Interviewer: What surface of the target does the binder cover?

Designer: A stretch of strands and neighbouring loops on the copper chaperone PCu(A)C, from the Bacteroidota/Chlorobiota group. It offers exposed backbone, several arginines and hydrophobic side chains such as methionine. The structures and binding outcomes we discuss all come from computation, with nothing measured experimentally.

Interviewer: The target sequence is: MSDPRVSPLSRLLTALLFLAAGCSGAATTPELHIEEAWARPAPFAPAVTTSPLARTAAYLTIRNTGRAADRLIGAEADVARVVELHESRIDGGVMRMRPVEHITIDPGASVTLAPGGYHLMLLDLTGPLQEGDHFTLTLNFAQRGALSTPVIVETR

The starting design, a 91-residue minibinder, is: DKDDVKEIIVNGTSEDDDVYLTLTIYDKDDKPYEVDAWTKKVEDGKEETEAYLDKDGKVKYVILTQESDKGTVKVLIIIDKDNNVTVKELN

Backbone model:
Amino acid sequence: MSDPRVSPLSRLLTALLFLAAGCSGAATTPELHIEEAWARPAPFAPAVTTSPLARTAAYLTIRNTGRAADRLIGAEADVARVVELHESRIDGGVMRMRPVEHITIDPGASVTLAPGGYHLMLLDLTGPLQEGDHFTLTLNFAQRGALSTPVIVETR
Amino acid sequence: DKDDVKEIIVNGTSEDDDVYLTLTIYDKDDKPYEVDAWTKKVEDGKEETEAYLDKDGKVKYVILTQESDKGTVKVLIIIDKDNNVTVKELN
């Protein structure tokens, strides 16, 4: 005969504690993944140049599987002295490429940096980039901080 | 013919105020073609590129705009049907 003082409520409270713990596990931070990073070859960059006109572009996908937005605010590469965030747009037979200050990645979203859209411009390359070369790119996010990825140089 | 230009990458060297540019133009199929130009005026600074396409999607004009502490430099690059280039320094 069960004691009424050991009620079903004490067992329900234990179950509620497990449910509460499970619910409190939800993250309020970004969770960023960098995927498919590649860069255009620059074989003519500059065994012969000392100027910031030695350039190429890099592309990648940023996936945010977290519950908070983040912003890409800068980047560095070991093969370039400067990396800028750029956007290309085509409207009415005019293509415009210009720098942007940041790229937002909303929760649950992916942003693909691709030809004809957002891209990273690698400026003042330290030497040629040949098909099949690899380098390291570091992306600086406002919330996450720095995140690095290998980049393959290739024609796509 | 090709409908869109996706990207133009301008590479160059400078020597004694002469600037030798190579424009690599990527179309929608990402197949590059190159156009060479010569000018006396391209500065180190923030750069914007505008490409004006003809009705077939081929690049006809490119305007490079660079802004630095020294001011604004604009270079107009005109590409004819045979890929011959004329460069005009603007401002």

How do they fit together?

Designer: The binder's fourth strand pairs with the target backbone from Gly93 to Met97, while its first strand reaches the target's Arg55, Tyr59 and Pro115. Each trial is compared with the current lead, initially this design.

Interviewer: The first trial puts glutamine in place of Glu7, in the binder's first strand. What happens?

Designer: Predicted binding is about the same. Glutamate forms a salt bridge with the target's Arg40 and rests against Tyr59 and Met97. Glutamine loses these contacts but keeps a hydrogen bond to Tyr59 and adds one to His119, which may compensate. Glu7 stays.

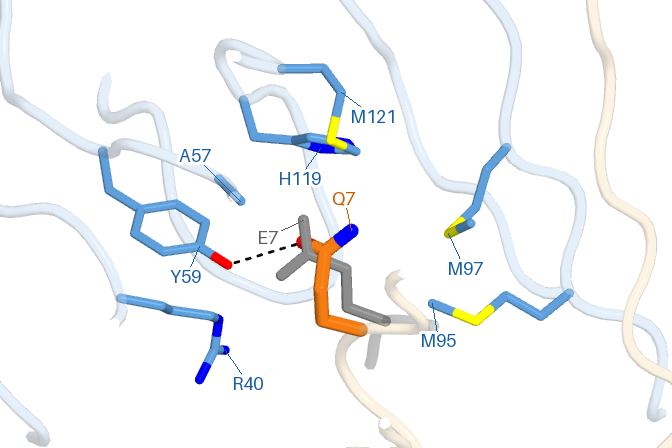
Glutamine in place of Glu7 near Arg40, Tyr59 and His119, with the old side chain gray, the new one orange and target residues blue. The close-ups each come from a single predicted structure, whose polar contacts are dashed; only those that persist from model to model count as bonds in the text.

Interviewer: What about glutamate in place of Tyr26, in the binder's second strand?

Designer: Predicted binding is far weaker. Tyrosine lies against the target's Arg40, and with glutamate the binder has no reliable placement. An opposite charge apparently cannot substitute for the ring.

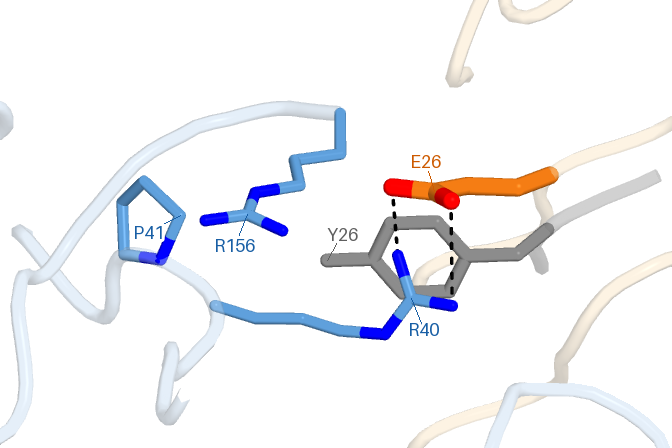
Glutamate in place of Tyr26, with the target's Arg40, Pro41 and Arg156.

Interviewer: And asparagine in place of the binder's Glu7?

Designer: That weakens predicted binding, and leaves the binding position uncertain. Since glutamine is tolerated, the likely problem is reach: asparagine is a carbon shorter and may fall short of the target's Tyr59.

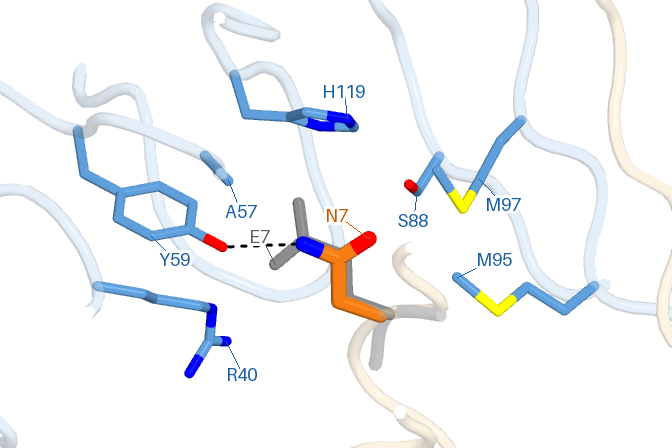
Asparagine in place of Glu7, near the target's Arg40, Tyr59 and Met97.

Interviewer: In the binder's fourth strand, what does proline in place of Glu47 do?

Designer: It makes predicted binding much weaker. The salt bridge to the target's Arg55 is no longer possible, and no dependable arrangement emerges. Proline also lacks a backbone amide hydrogen and suits strands poorly, so lost charge and distorted backbone could both contribute.

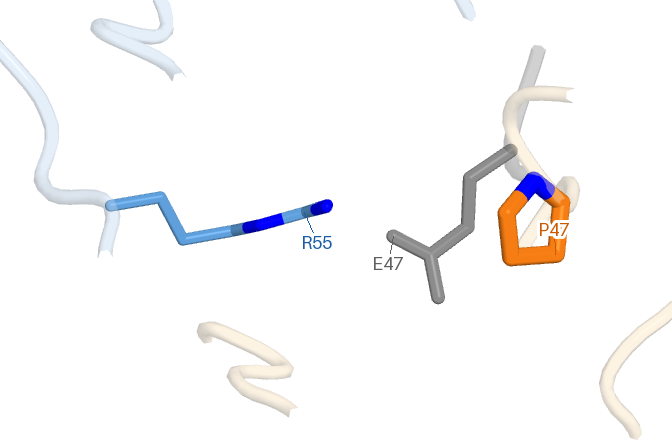
Proline in place of Glu47, beside the target's Arg55.

Interviewer: Next is threonine in place of Lys6, in the binder's first strand.

Designer: Predicted binding is stronger, and this becomes the current lead. Both residues touch the target's Pro115, and a backbone hydrogen bond with Gly116 actually disappears, so the contacts don't explain the gain. Threonine's preference for strands may help.

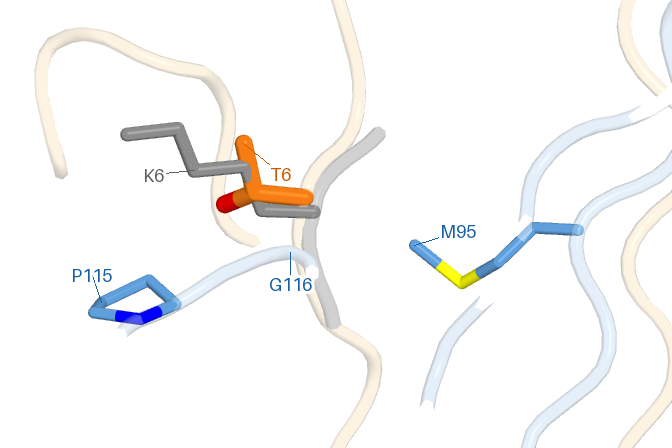
Threonine in place of Lys6, with the target's Met95, Pro115 and Gly116.

Interviewer: How does leucine in place of the binder's Tyr26 fare?

Designer: Far weaker binding is predicted, with no trustworthy picture of the complex. Leucine is hydrophobic but lacks the flat aromatic face that probably suits the guanidinium group of the target's Arg40.

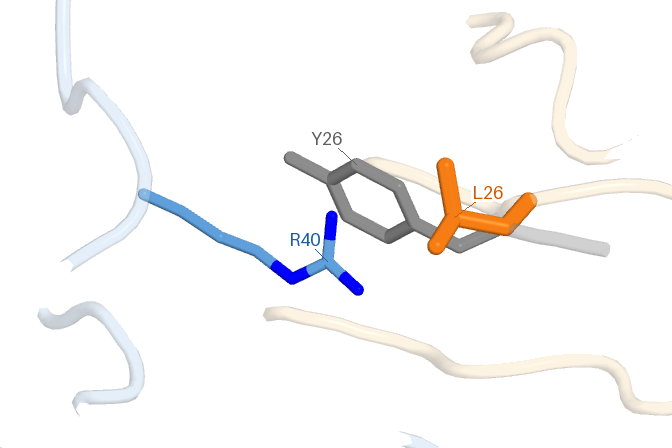
Leucine in place of Tyr26, next to the target's Arg40.

Interviewer: What about tyrosine in place of Val42, in a binder loop?

Designer: Predicted binding becomes much stronger. Valine already touches the target's Leu53, and tyrosine keeps that partner, plausibly covering it better with its broad ring. Elsewhere, the backbone of the binder's Thr6 gains a hydrogen bond to the target's Ser88. The current lead now carries Thr6 and Tyr42.

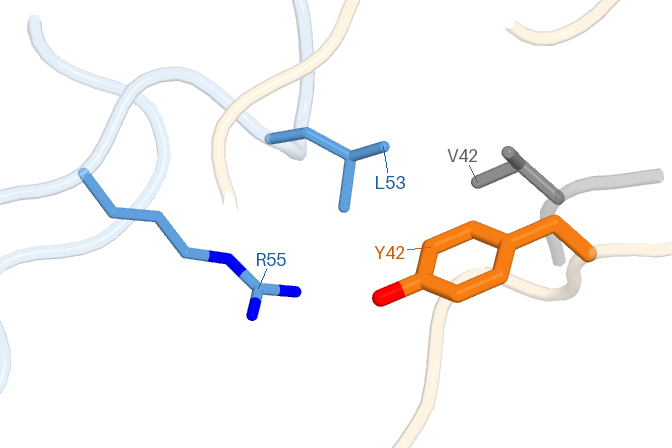
Tyrosine in place of Val42, with the target's Leu53 and Arg55.

Interviewer: On that background, what comes of glutamine in place of the binder's Glu7?

Designer: Again, predicted binding hardly changes. Both residues hydrogen-bond to the target's Tyr59 and His119 here. Glutamine loses the Arg40 salt bridge, and the binder's Thr6 and Ala51 lose contacts with the target's Ser88 and Met95, respectively. The charge seems dispensable, but the edit isn't kept.

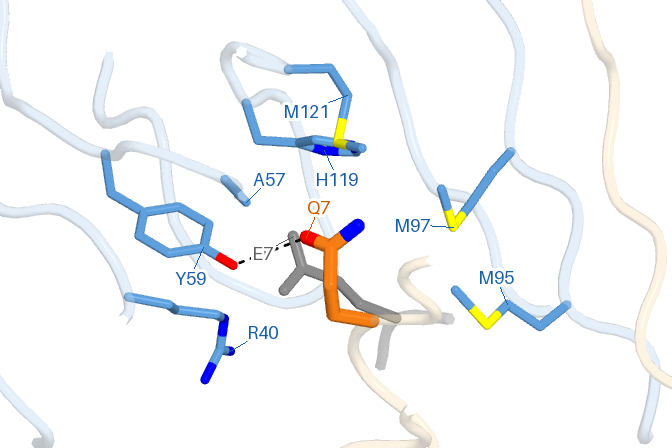
Glutamine in place of Glu7, among the target's Arg40, Tyr59 and His119.

Interviewer: And glutamine in place of the binder's own Leu53, in its fourth strand?

Designer: Predicted binding holds level, so leucine stays. Both residues lie against the target's Gly93 and share a backbone hydrogen bond with it, which may explain the tolerance. The binder's Thr6 loses touch with the target's Pro115, at no evident cost.

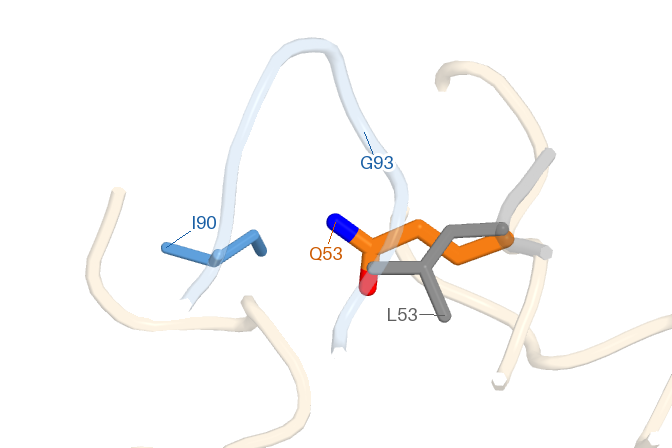
Glutamine in place of the binder's Leu53, near the target's Ile90 and Gly93.

Interviewer: What follows from aspartate in place of the binder's Tyr26?

Designer: Predicted binding drops sharply. Aspartate keeps contact with the target's Arg40 and even forms a salt bridge, but the binder's Asp30 loses its own bridge to that arginine. The binder's Thr6 also loses the target's Ser88 and Gly116. With glutamate and leucine faring poorly too, I infer that the ring matters.

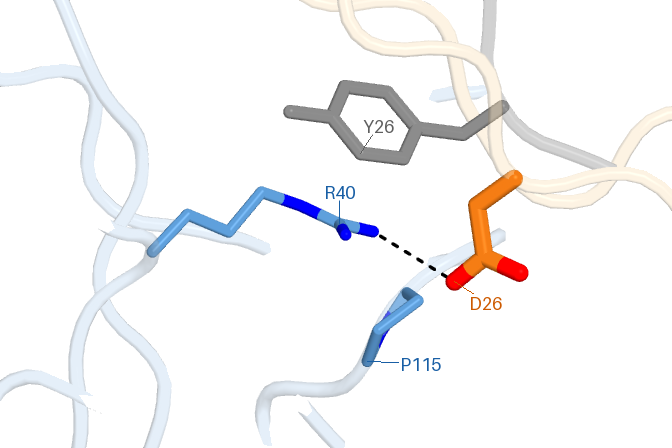
Aspartate in place of Tyr26, with the target's Arg40 and Pro115.

Interviewer: Back in the binder's loop, what about lysine in place of Tyr42?

Designer: The prediction is for much weaker binding. Lysine still touches the target's Leu53, but brings a positive charge close to the target's Arg55, where repulsion is likely. The binder's Thr6 again loses Ser88 and Gly116 on the target.

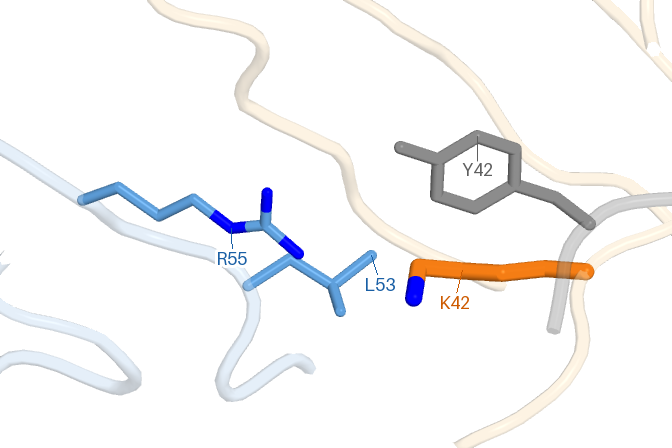
Lysine in place of Tyr42, beside the target's Leu53 and Arg55.

Interviewer: And alanine in place of the binder's Tyr42?

Designer: Predicted binding is far weaker here too. The contact with the target's Leu53 goes, and nothing lasting replaces it. Taken together, valine, lysine, alanine and tyrosine suggest that this position favors bulk without positive charge.

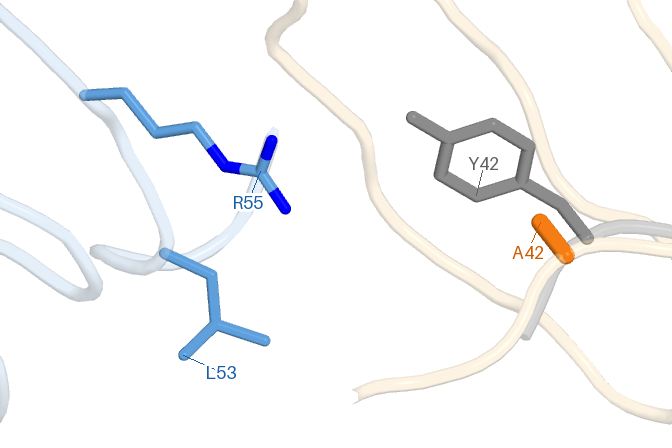
Alanine in place of Tyr42, with the target's Leu53 and Arg55.

Interviewer: How about methionine in place of the binder's Leu53?

Designer: There is no real change in predicted binding. Methionine preserves the contacts with the target's Gly93 and also reaches Val94 and Met95, while the binder's Glu7 settles against the target's His119. Extra contacts don't guarantee a gain, and the current lead stands.

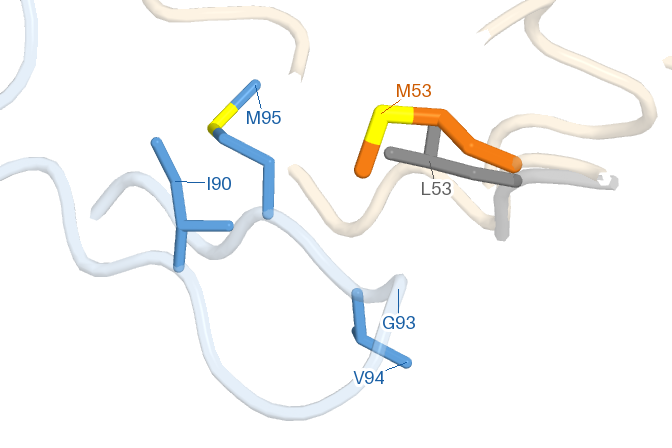
Methionine in place of the binder's Leu53, near the target's Gly93, Val94 and Met95.

Interviewer: Next door, what does leucine in place of the binder's Tyr52 do?

Designer: It gives weaker predicted binding. Tyrosine rests against the target's Val94, whereas leucine only grazes Val94 and Gly93, so the larger ring probably fits better. The binder's Glu7 gains a hydrogen bond to the backbone of the target's Gly116, but the binder's Asp30 loses its salt bridge with the target's Arg40.

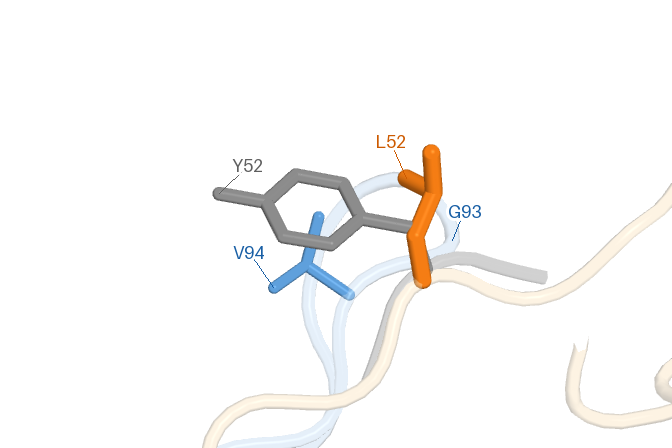
Leucine in place of Tyr52, with the target's Gly93 and Val94.

Interviewer: And glutamine in place of the binder's Ala51?

Designer: Predicted binding falls a long way. Alanine sits against the target's Met95 and pairs with its backbone; with glutamine, the binder's placement becomes doubtful. A longer, polar side chain may crowd this hydrophobic spot.

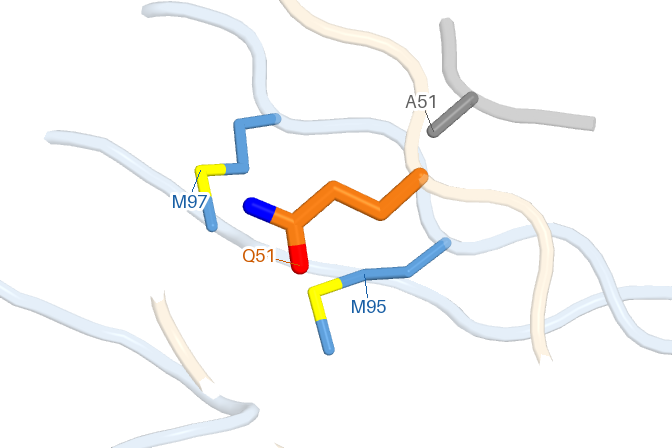
Glutamine in place of Ala51, next to the target's Met95 and Met97.

Interviewer: What about glutamine in place of Glu50, along the same binder strand?

Designer: Much weaker binding is predicted. Glutamine still lies against the target's Arg96, but the salt bridge is gone. The two side chains are nearly the same shape, which points to charge as the cause, a contrast with the binder's position 7.

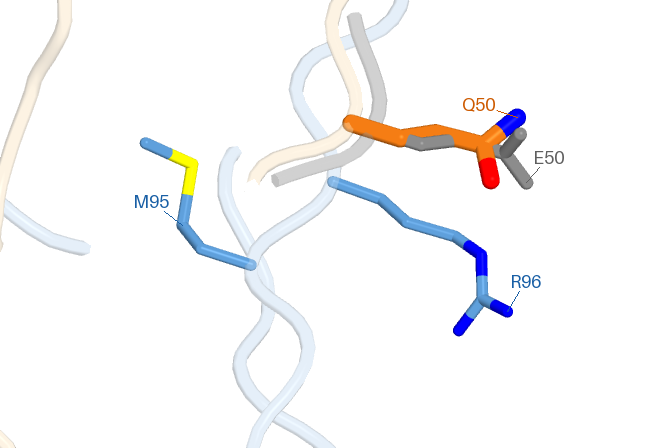
Glutamine in place of Glu50, with the target's Met95 and Arg96.

Interviewer: And asparagine in place of the binder's Leu53?

Designer: That greatly weakens predicted binding. Asparagine holds no steady contact with the target, losing even the backbone bond to Gly93, and the binder's Thr6 slips off the target's Gly116. Glutamine is tolerated, so polarity alone seems an unlikely cause. Asparagine's smaller nonpolar surface and poor fit to strands may be responsible.

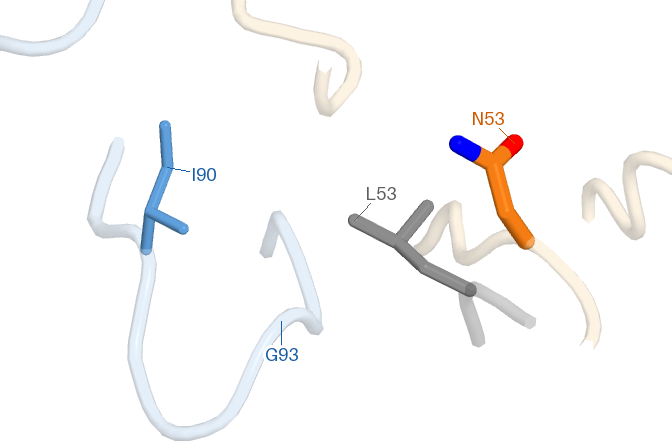
Asparagine in place of the binder's Leu53, near the target's Ile90 and Gly93.

Interviewer: Which design comes out best overall?

Designer: The one with threonine in place of Lys6 and tyrosine in place of Val42. Its predicted binding is far stronger than the starting design's, and its interface is modelled with confidence.

Its sequence is: DKDDVTEIIVNGTSEDDDVYLTLTIYDKDDKPYEVDAWTKKYEDGKEETEAYLDKDGKVKYVILTQESDKGTVKVLIIIDKDNNVTVKELN

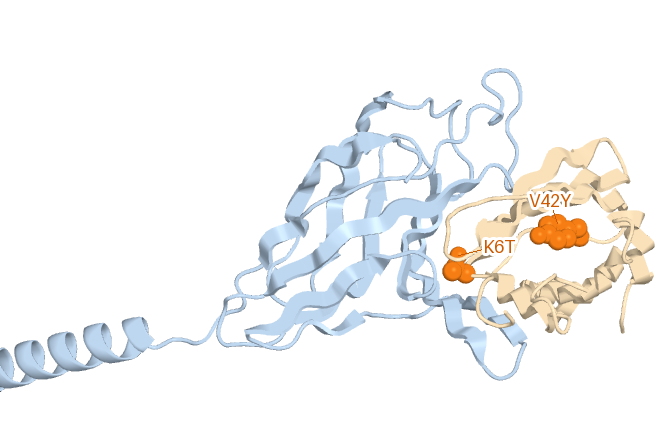
The final complex, with the target pale blue, the binder pale orange and the side chains that differ from the start as orange spheres.

Interviewer: So what does this target want from a binder?

Designer: The predictions favor a strand whose positions 49, 51 and 53 pair with the backbone of the target's Met97, Met95 and Gly93. Along that binder strand, they favor glutamates at 47 and 50 facing the target's Arg55 and Arg96, a small alanine at 51, tyrosine at 52, and leucine, methionine or glutamine at 53.

Elsewhere on the binder, they favor tyrosine at 26 against the target's Arg40, tyrosine at 42 against the target's Leu53, and threonine over lysine at 6. Position 7 takes glutamate or glutamine, both long enough to reach the target's Tyr59 and His119.

They argue against giving up those rings, placing positive charge near the target's Arg55, or making the binder's Glu50 neutral. Also best avoided in the binder are proline at 47, glutamine at 51, and asparagine at 7 or 53.